# Reading an antibody interface on a viral endonuclease-like protein

The target is a viral protein containing a PD-(D/E)XK endonuclease-like domain, and the sequence used here may be just one domain of it.

Target sequence: MGLMSDPAIEAVERSLPYEYEADEVMADVAVRVAREVLKPIRELHQPGYGYKLPRTESSRPESFCKHCEVKWPCATAKLIYSAEELER

The starting binder is an antibody Fv: VH: EVQLQQSGAELVRPGALVKLSCKASGFTSTGYFMHWVKQRPEQGLELIGWIHTKSGKTIYDPKFQDKASITADTSSNTAYLQLSSLTSEDTAVYYCARKRYYSEMYWGQGTTLTVSS VL: DIKMTQSPSSMSASLGESVTITCKASRDIFDFLSWYQQKPWKSPKTLIYYDYNLADGVPSRFSGSGSGQDYSLTISSLESDDTATYYCLQRFTNPPTFGSGTKLELK

In silico complex, binder last:
């Protein structure tokens, strides 16, 4: 599973019939819908900062998924955030 | 990291034909909307039209329908604006601008065209 | 064919002030309106796309609002770097059409 440049745009690009690929208004509405579907899932899977336990003198804070409690980005985050957002 | 590199300035005579280019880089998408925009000295922005690069569909403002021809070469990620029957009214800076679905537009640096007798 | 009536055509304002630029469409465009900034001798730059979405790297003191036929760009806490011409663009109906522009100068 590779990182996506923009999951909502890519979903629409995968799903639009060829005849409608240049129908910008329809495609734009579809992207809006896709983003609204992703929004509560993105709210659940967000980075938090903390230290791995046990903490040592050399420990540095790491980003963890607030929901999954694994290293950020979690597997879900890789599907619902863009590559650019995940670099932050 | 989206970059649009436009061809260099042109100085041409009235009645001539010119073809301007805009090369896109910094992304992997094969389909996008490449726009061409005209700006005469100290004037506002005018849309000439756009091409959807994957399908080849074009849209023109009626004002430019007999003046401009927009094409694209997907293998080189390059769009073209051809202007015919040039007059002094065609003296302007021409911008290309690229957009995906529901996203921001990225602009090229502009190409200055001067039509002089 | 959608006409975009942009106002004012020009304005002056002081550092730290807030200004609002408006565009009125000849019919409902359903938030399919974007805002661009063009500094002297430079290419246009996207500020806001589809009414209220900030483009990457644009500070939050720029905001878009409106619906139906009436849309606004608000620039708060003006800085000298905001001297530019601002344009709206509708893209609900082909061909997309620009407003005539608003020149903003800082005193």
């Amino acid at each position: 599973m590779g990182l996506m440049s923009d999951p909502a745009i890519e979903a629409v690009e995968r799903s639009l019939p060829y005849e409608y690929e240049a129908d910008e208004v329809m495609a734009d509405v579809a992207v809006r819908v896709a983003r609204e579907v992703l929004k509560p899932i993105r709210e659940l899977h967000q980075p938090g900062y903390g230290y791995k336990l046990p903490r040592t003198e050399s420990s540095r804070p790491e980003s963890f998924c607030k929901h999954c409690e694994v290293k950020w980005p979690c597997a879900t985050a890789k599907l619902i955030y863009s590559a650019e957002e995940l670099e932050r | 990291e989206v970059q649009l590199q436009q061809s260099g300035a042109e100085l041409v005579r009235p009645g001539a034909l010119v073809k301007l280019s805009c090369k896109a880089s910094g992304f992997t998408s094969t389909g996008y909307f490449m726009h061409w925009v005209k700006q005469r000295p100290e004037q506002g922005l005018e849309l000439i039209g756009w091409i959807h690069t994957k399908s080849g569909k074009t849209i023109y403002d009626p004002k430019f329908q007999d003046k401009a021809s927009i094409t694209a070469d997907t293998s080189s990620n390059t769009a073209y604006l051809q202007l015919s029957s040039l007059t002094s009214e065609d003296t302007a800076v021409y911008y290309c601008a690229r957009k995906r679905y529901y996203s921001e537009m990225y602009w090229g640096q502009g190409t200055t065209l001067t039509v002089s007798s | 064919d959608i006409k975009m009536t942009q106002s004012p055509s020009s304005m002056s304002a002081s550092l730290g002030e807030s200004v609002t630029i408006t565009c009125k469409a000849s019919r409902d465009i359903f938030d399919f309106l974007s805002w661009y900034q063009q500094k002297p001798w430079k290419s246009p730059k996207t500020l806001i796309y589809y009414d209220y979405n900030l483009a990457d790297g644009v500070p939050s003191r720029f905001s878009g609002s409106g619906s139906g036929q009436d849309y606004s760009l608000t620039i708060s806490s003006l800085e000298s770097d905001d001297t530019a011409t601002y344009y709206c663009l509708q893209r609900f109906t082909n061909p997309p059409t620009f407003g005539s522009g608003t020149k903003l100068e800082l005193k």

The site is mostly helical. It presents acidic Glu13, Glu21, Glu24 and Asp28, nonpolar Val12, Leu16, Ala22, Val25, Ala27 and Val31, and basic Arg32 and Arg35. Binder residues are marked VH or VL and numbered sequentially along each chain, and unmarked residues belong to the target.

All structures and binding outcomes here are computed, and none is measured. Each mutant is built on the running best, initially the starting Fv, and compared with it.

## VH Y101R with VL F92G

Consider VH Y101R with VL F92G. Does the pair raise, lower or preserve binding?

Prediction: It lowers binding sharply.

In CDR-H3, VH Tyr101 lies against Val12, Glu13, Leu16, Ala27 and Val31 and hydrogen-bonds to the Glu21 backbone. Arginine puts a charge on this largely nonpolar patch, while glycine removes the VL Phe92 ring from Val25. Either could be responsible, and the mutant has no reliable pose to inspect.

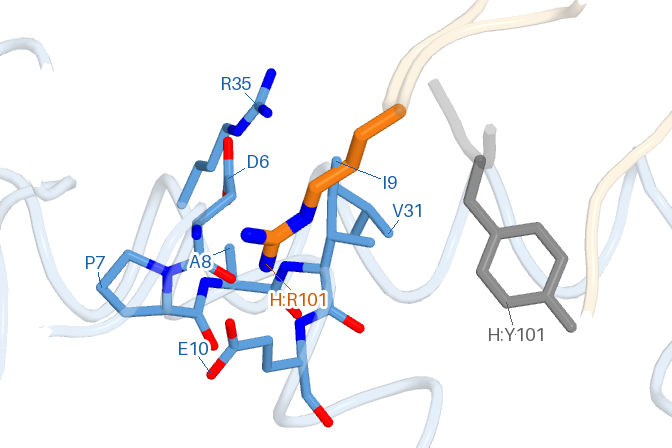
VH Y101R, overlaid on the earlier pose near Ile9, Glu10 and Val31, with the old side chain gray, the new one orange and target residues blue. Throughout, dashed lines are the polar contacts of just the one model drawn; a bond that most other predictions lack is treated as absent in the text.

## VH H52Y/K99H with VL Y52G

Does VH H52Y/K99H with VL Y52G improve binding, or is it a liability?

Prediction: It's a serious liability.

VH His52 touches Ala22 and hydrogen-bonds to the Glu21 backbone, and VH Lys99 forms salt bridges with Glu24 and Asp28. Tyrosine may not reproduce that hydrogen bond, and a short, mostly neutral histidine is a poor stand-in for lysine. VL Tyr52 has no lasting contact to lose. The mutant's placement is uncertain.

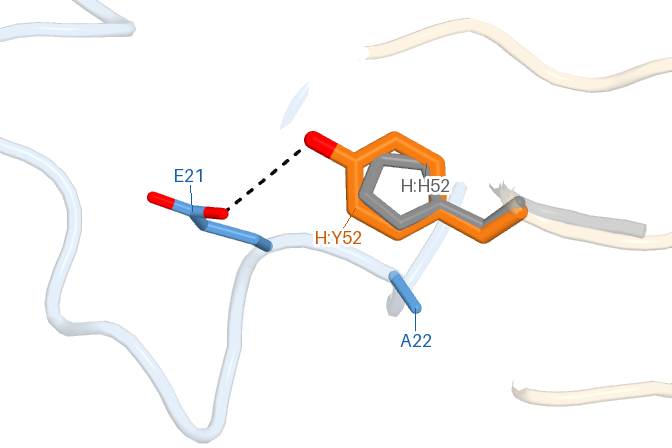
VH H52Y beside Glu21 and Ala22.

## VH Y102N with VL D31S

Is VH Y102N with VL D31S likely to hurt the interaction?

Prediction: No, it should help.

VH Tyr102 rests on Asp28, Val31 and Arg32, hydrogen-bonding to Arg32. Asparagine keeps the backbone bond to Asp28, gives up Arg32, and adds hydrogen bonds to Arg35 and the Asp28 backbone.

Arg32 now meets CDR-L1: the VL Phe30 backbone bonds to it, VL Ser31 grazes it, and VL Phe32 shifts from Val25 onto Val29 and Arg32. The smaller residue at VH 102 may make room for this, though the substitutions are not tested separately. Both carry forward in the new running best.

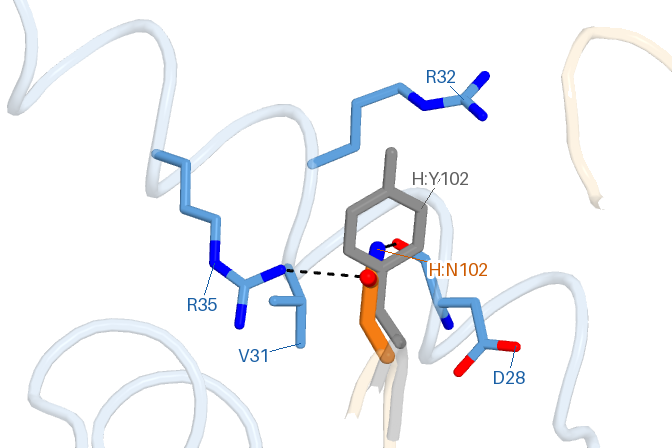
VH Y102N among Asp28, Val31, Arg32 and Arg35.

## VH K57R/Y101W with VL D56N

How would binding shift if the binder took on VH K57R/Y101W with VL D56N?

Prediction: It would likely weaken greatly.

Two changes look mild: arginine keeps the charge of VH Lys57, which touches Ala22, and VL Asn56 removes a negative charge near Glu84. Tryptophan at VH 101 is bulkier than tyrosine and lacks its hydroxyl, making it a plausible culprit, but no dependable pose emerges to confirm this.

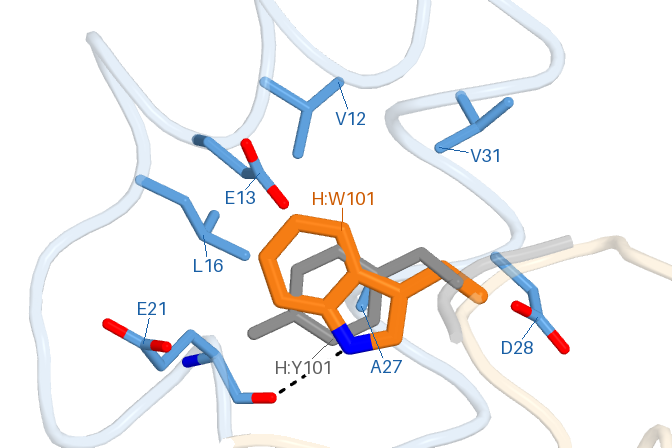
VH Y101W near Val12, Glu13, Leu16 and Glu21.

## VH Y101H/N102F

Consider VH Y101H/N102F. Does it raise, lower or preserve binding?

Prediction: It lowers binding severely.

Histidine offers less nonpolar surface to Val12 and Leu16, and phenylalanine cannot make the side-chain hydrogen bonds of VH Asn102. With both neighbors in CDR-H3 altered, the complex cannot be placed with confidence.

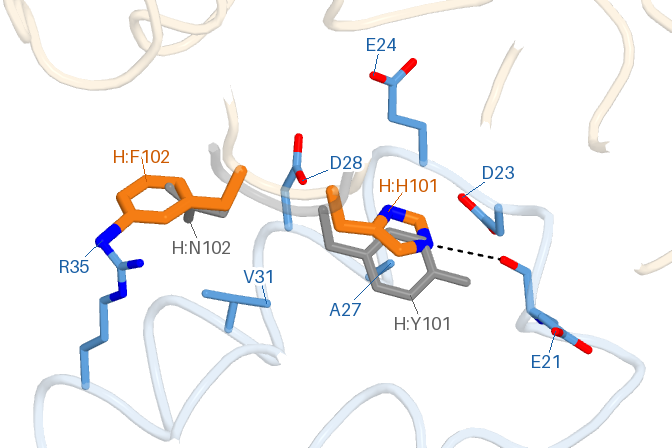
VH Y101H/N102F near Glu24, Asp28, Val31 and Arg35.

## VL Y49H/D51Y

Does VL Y49H/D51Y improve binding, or is it a liability?

Prediction: It's a major liability.

In the running best, VL Asp51 in CDR-L2 forms a salt bridge with Arg32, and framework residue VL Tyr49 brushes Arg35. Neither replacement keeps a steady contact. VL Phe30 and Phe32 also lose Arg32, and VL Tyr50 leaves Asp28. Added packing on Ile9, Val25 and Val31 apparently cannot repay the loss of this grip.

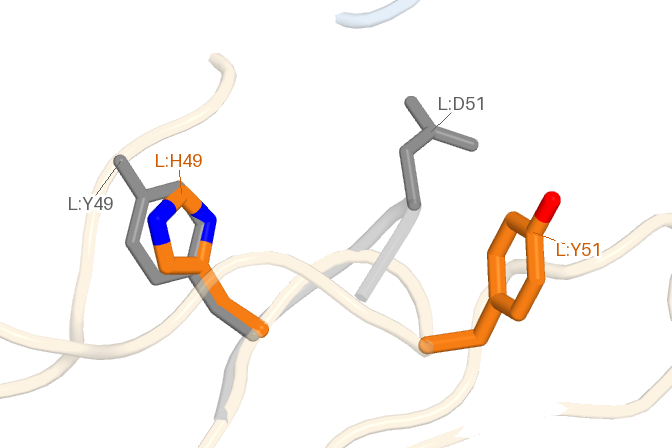
VL Y49H/D51Y, with the old binder overlaid on the new pose and no target residue near enough to draw.

## VH F33Y/Y101H with VL S31D

Is VH F33Y/Y101H with VL S31D likely to hurt the interaction?

Prediction: Yes, it likely hurts badly.

VH Phe33 sits against Ala22 and Glu24, where an added hydroxyl might crowd the fit. VL S31D restores the original aspartate, and histidine again replaces VH Tyr101. No convincing pose results. Suspicion falls on the recurring Y101H, although it never appears alone.

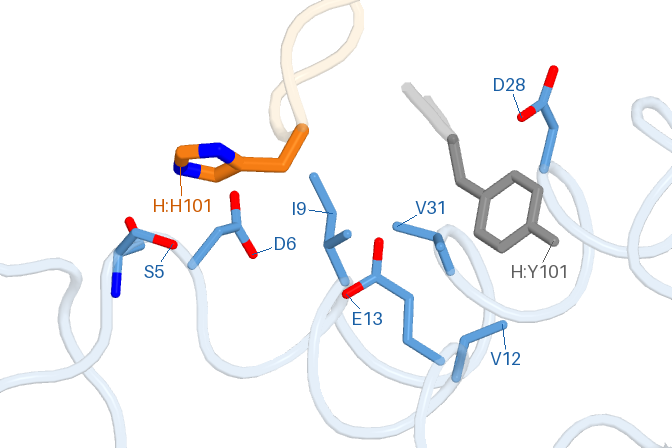
VH Y101H, overlaid on the earlier pose near Ile9, Val12, Glu13 and Val31.

## VH N102F with VL D51A/R91M

How would binding shift with VH N102F and VL D51A/R91M?

Prediction: It would likely become far weaker.

Nonpolar side chains replace the polar partners of Arg35, Arg32 and Glu24, the last of which pairs with VL Arg91. Stripping hydrogen bonds and salt bridges together probably explains why the Fv finds no settled position.

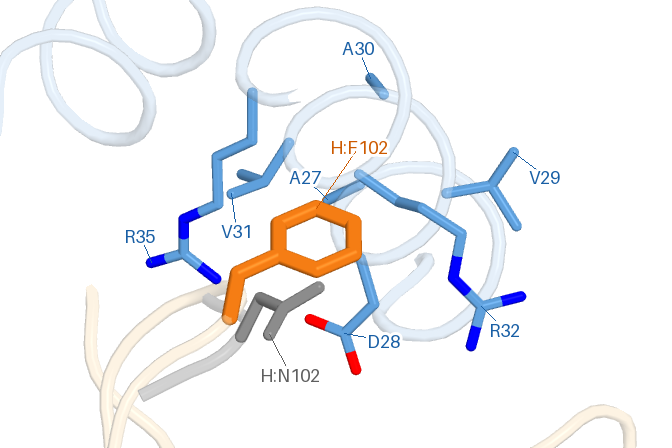
VH N102F, overlaid on the earlier pose near Asp28, Val31, Arg32 and Arg35.

## VH Y101M with VL F30P/S31G

Consider VH Y101M with VL F30P/S31G. Does it raise, lower or preserve binding?

Prediction: It lowers binding steeply.

Methionine is nonpolar but lacks the ring and hydroxyl of VH Tyr101. Proline and glycine may also reshape CDR-L1, where the VL Phe30 backbone bonds to Arg32. Without a trustworthy pose, these explanations cannot be separated.

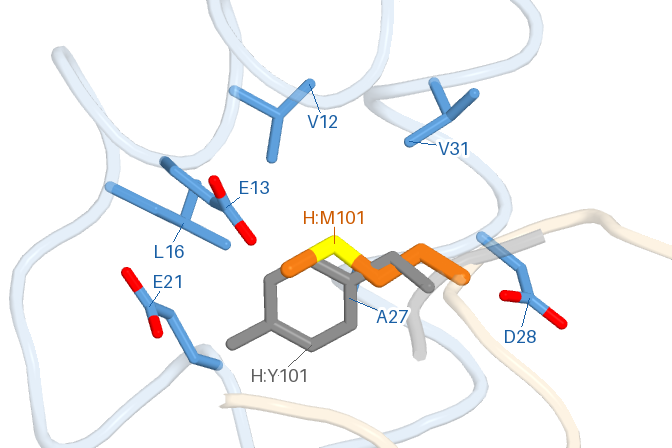
VH Y101M near Val12, Leu16, Glu21 and Ala27.

## VH S29N/N102A with VL F32A

Does VH S29N/N102A with VL F32A improve binding, or is it a liability?

Prediction: It's a liability.

VH Ala102 retains the backbone bonds to Asp28 and Arg35 but loses those made by the asparagine side chain. VL Ala32 gives up the ring's packing on Asp28, Val29 and Arg32. A new hydrogen bond from VH Asn29 to Glu13, and extra packing by VH Tyr101 and VL Tyr50, seem insufficient compensation.

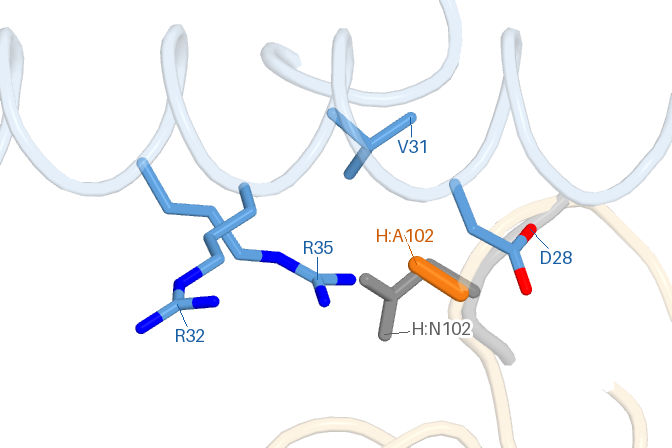
VH N102A beside Asp28, Val31, Arg32 and Arg35.

## VH R100K with VL F32W

Is VH R100K with VL F32W likely to hurt the interaction?

Prediction: Yes, it likely hurts a great deal.

Both substitutions look conservative, yet the pose becomes unreliable. Lysine is shorter than VH Arg100 and may bridge to Glu13 less well. Tryptophan may be too large for the place VL Phe32 occupies against Val29 and Arg32.

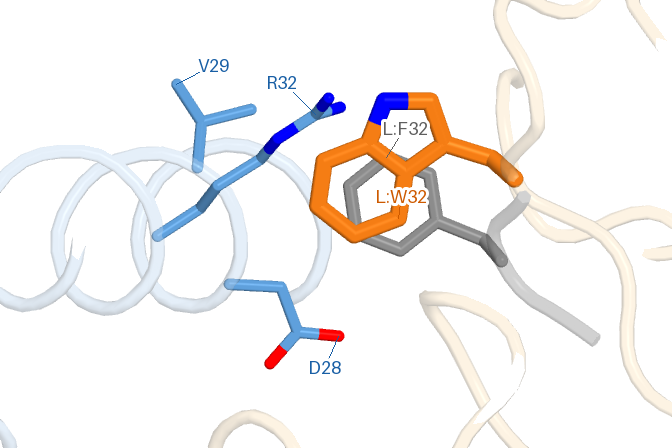
VL F32W beside Asp28, Val29 and Arg32.

## VL N53R/D56S/R91K

How would binding shift if the binder took on VL N53R/D56S/R91K?

Prediction: It would probably strengthen.

VL Lys91 preserves the salt bridge with Glu24, and VL Ser56 removes a like charge near Glu84. VL Arg53 packs against Arg35, which asparagine only grazed, although it brings two positive charges together. The contacts are therefore mixed and do not single out a cause. All three substitutions carry forward in the new running best.

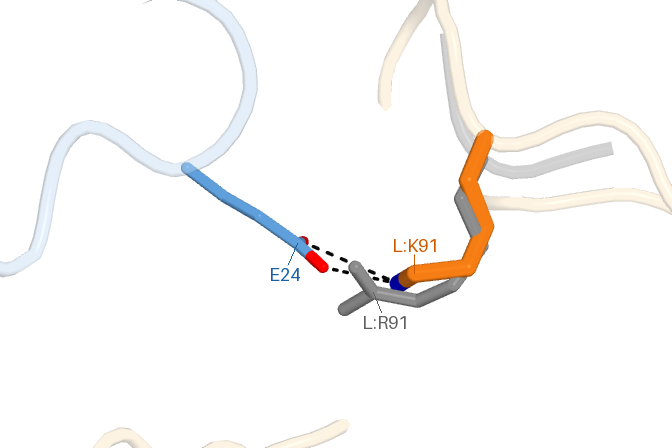
VL R91K beside Glu24.

## VH G26K with VL F32Y/S56W

Consider VH G26K with VL F32Y/S56W. Does it raise, lower or preserve binding?

Prediction: It lowers binding drastically.

VH Gly26 makes no steady contact, but replacing glycine can strain a loop. VL Trp56 adds bulk near Glu84, and VL Tyr32 adds a hydroxyl to a ring that packs on Asp28, Val29 and Arg32. No clear pose remains, so the cause stays open.

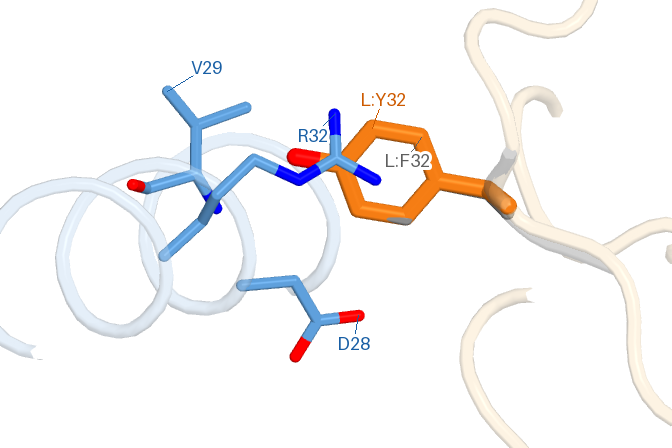
VL F32Y, overlaid on the earlier pose near Asp28, Val29 and Arg32.

## VL Y49E/D51E

Does VL Y49E/D51E improve binding, or is it a liability?

Prediction: It's a severe liability.

VL Glu51 keeps the salt bridge with Arg32 but no longer packs on it, and VL Glu49 loses touch with Arg35. Farther away, VH Arg100 loses Glu13 and VH Tyr101 leaves Val12 and Glu13, while new VH contacts form with Tyr18, Asp23 and Glu24. The Fv seems to shift at the expense of CDR-H3.

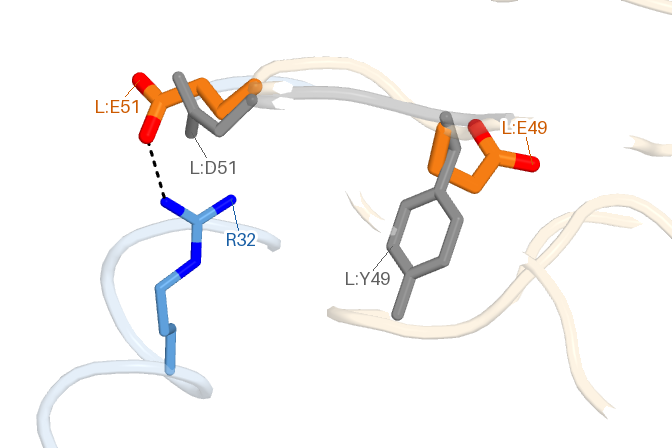
VL Y49E/D51E near Arg32, with the old binder overlaid on the new pose.

## VH H52A/S55R

Is VH H52A/S55R likely to hurt the interaction?

Prediction: Yes, it likely hurts severely.

VH Arg55 gains hydrogen bonds to Glu21 and the Glu19 backbone. However, VH Ala52 scarcely reaches Glu21, VH Lys54 loses its salt bridge there, and VH Tyr101 loses its bond to the Glu21 backbone. The original network around Glu21 appears worth more than its replacement.

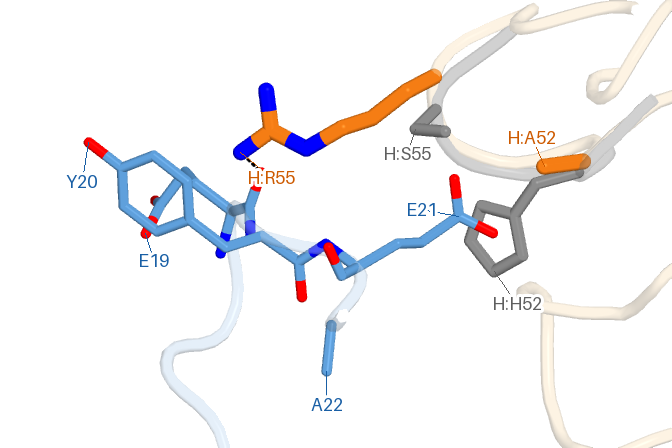
VH H52A/S55R beside Glu19, Tyr20, Glu21 and Ala22.

## What this target wants from a binder

The best design combines VH Y102N with VL D31S/N53R/D56S/R91K. It is predicted to bind far better than the starting Fv, with moderate confidence in the modelled interface.

Final sequence: VH: EVQLQQSGAELVRPGALVKLSCKASGFTSTGYFMHWVKQRPEQGLELIGWIHTKSGKTIYDPKFQDKASITADTSSNTAYLQLSSLTSEDTAVYYCARKRYNSEMYWGQGTTLTVSS VL: DIKMTQSPSSMSASLGESVTITCKASRDIFSFLSWYQQKPWKSPKTLIYYDYRLASGVPSRFSGSGSGQDYSLTISSLESDDTATYYCLQKFTNPPTFGSGTKLELK

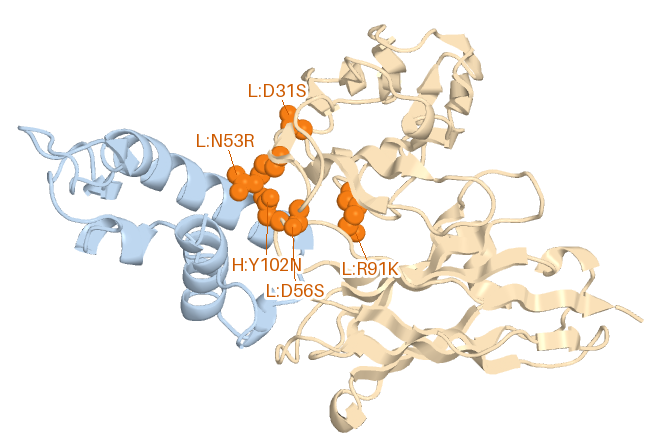
The final complex, with the target pale blue, the binder pale orange and side chains that differ from the start as orange spheres.

Every mutant combines substitutions, so preferences at single positions are inferences. The predictions favor positive side chains facing the target's acids: VH Lys54 at Glu21, VH Lys99 at Glu24 and Asp28, VH Arg100 at Glu13, and lysine or arginine at VL 91 for Glu24. They favor tyrosine at VH 101 on the nonpolar patch, histidine at VH 52 for the Glu21 backbone, and a compact hydrogen-bonding asparagine at VH 102 for Asp28 and Arg35. Around Arg32, they favor VL Asp51, VL Phe32 and an intact CDR-L1 backbone.

They disfavor replacing VH Tyr101, VH His52, VL Phe32 or VL Asp51, even with similar residues, and trading polar partners for nonpolar ones. Small, neutral serine near Glu84 is compatible with better predicted binding, whereas new contacts that come at the cost of these central ones are best avoided.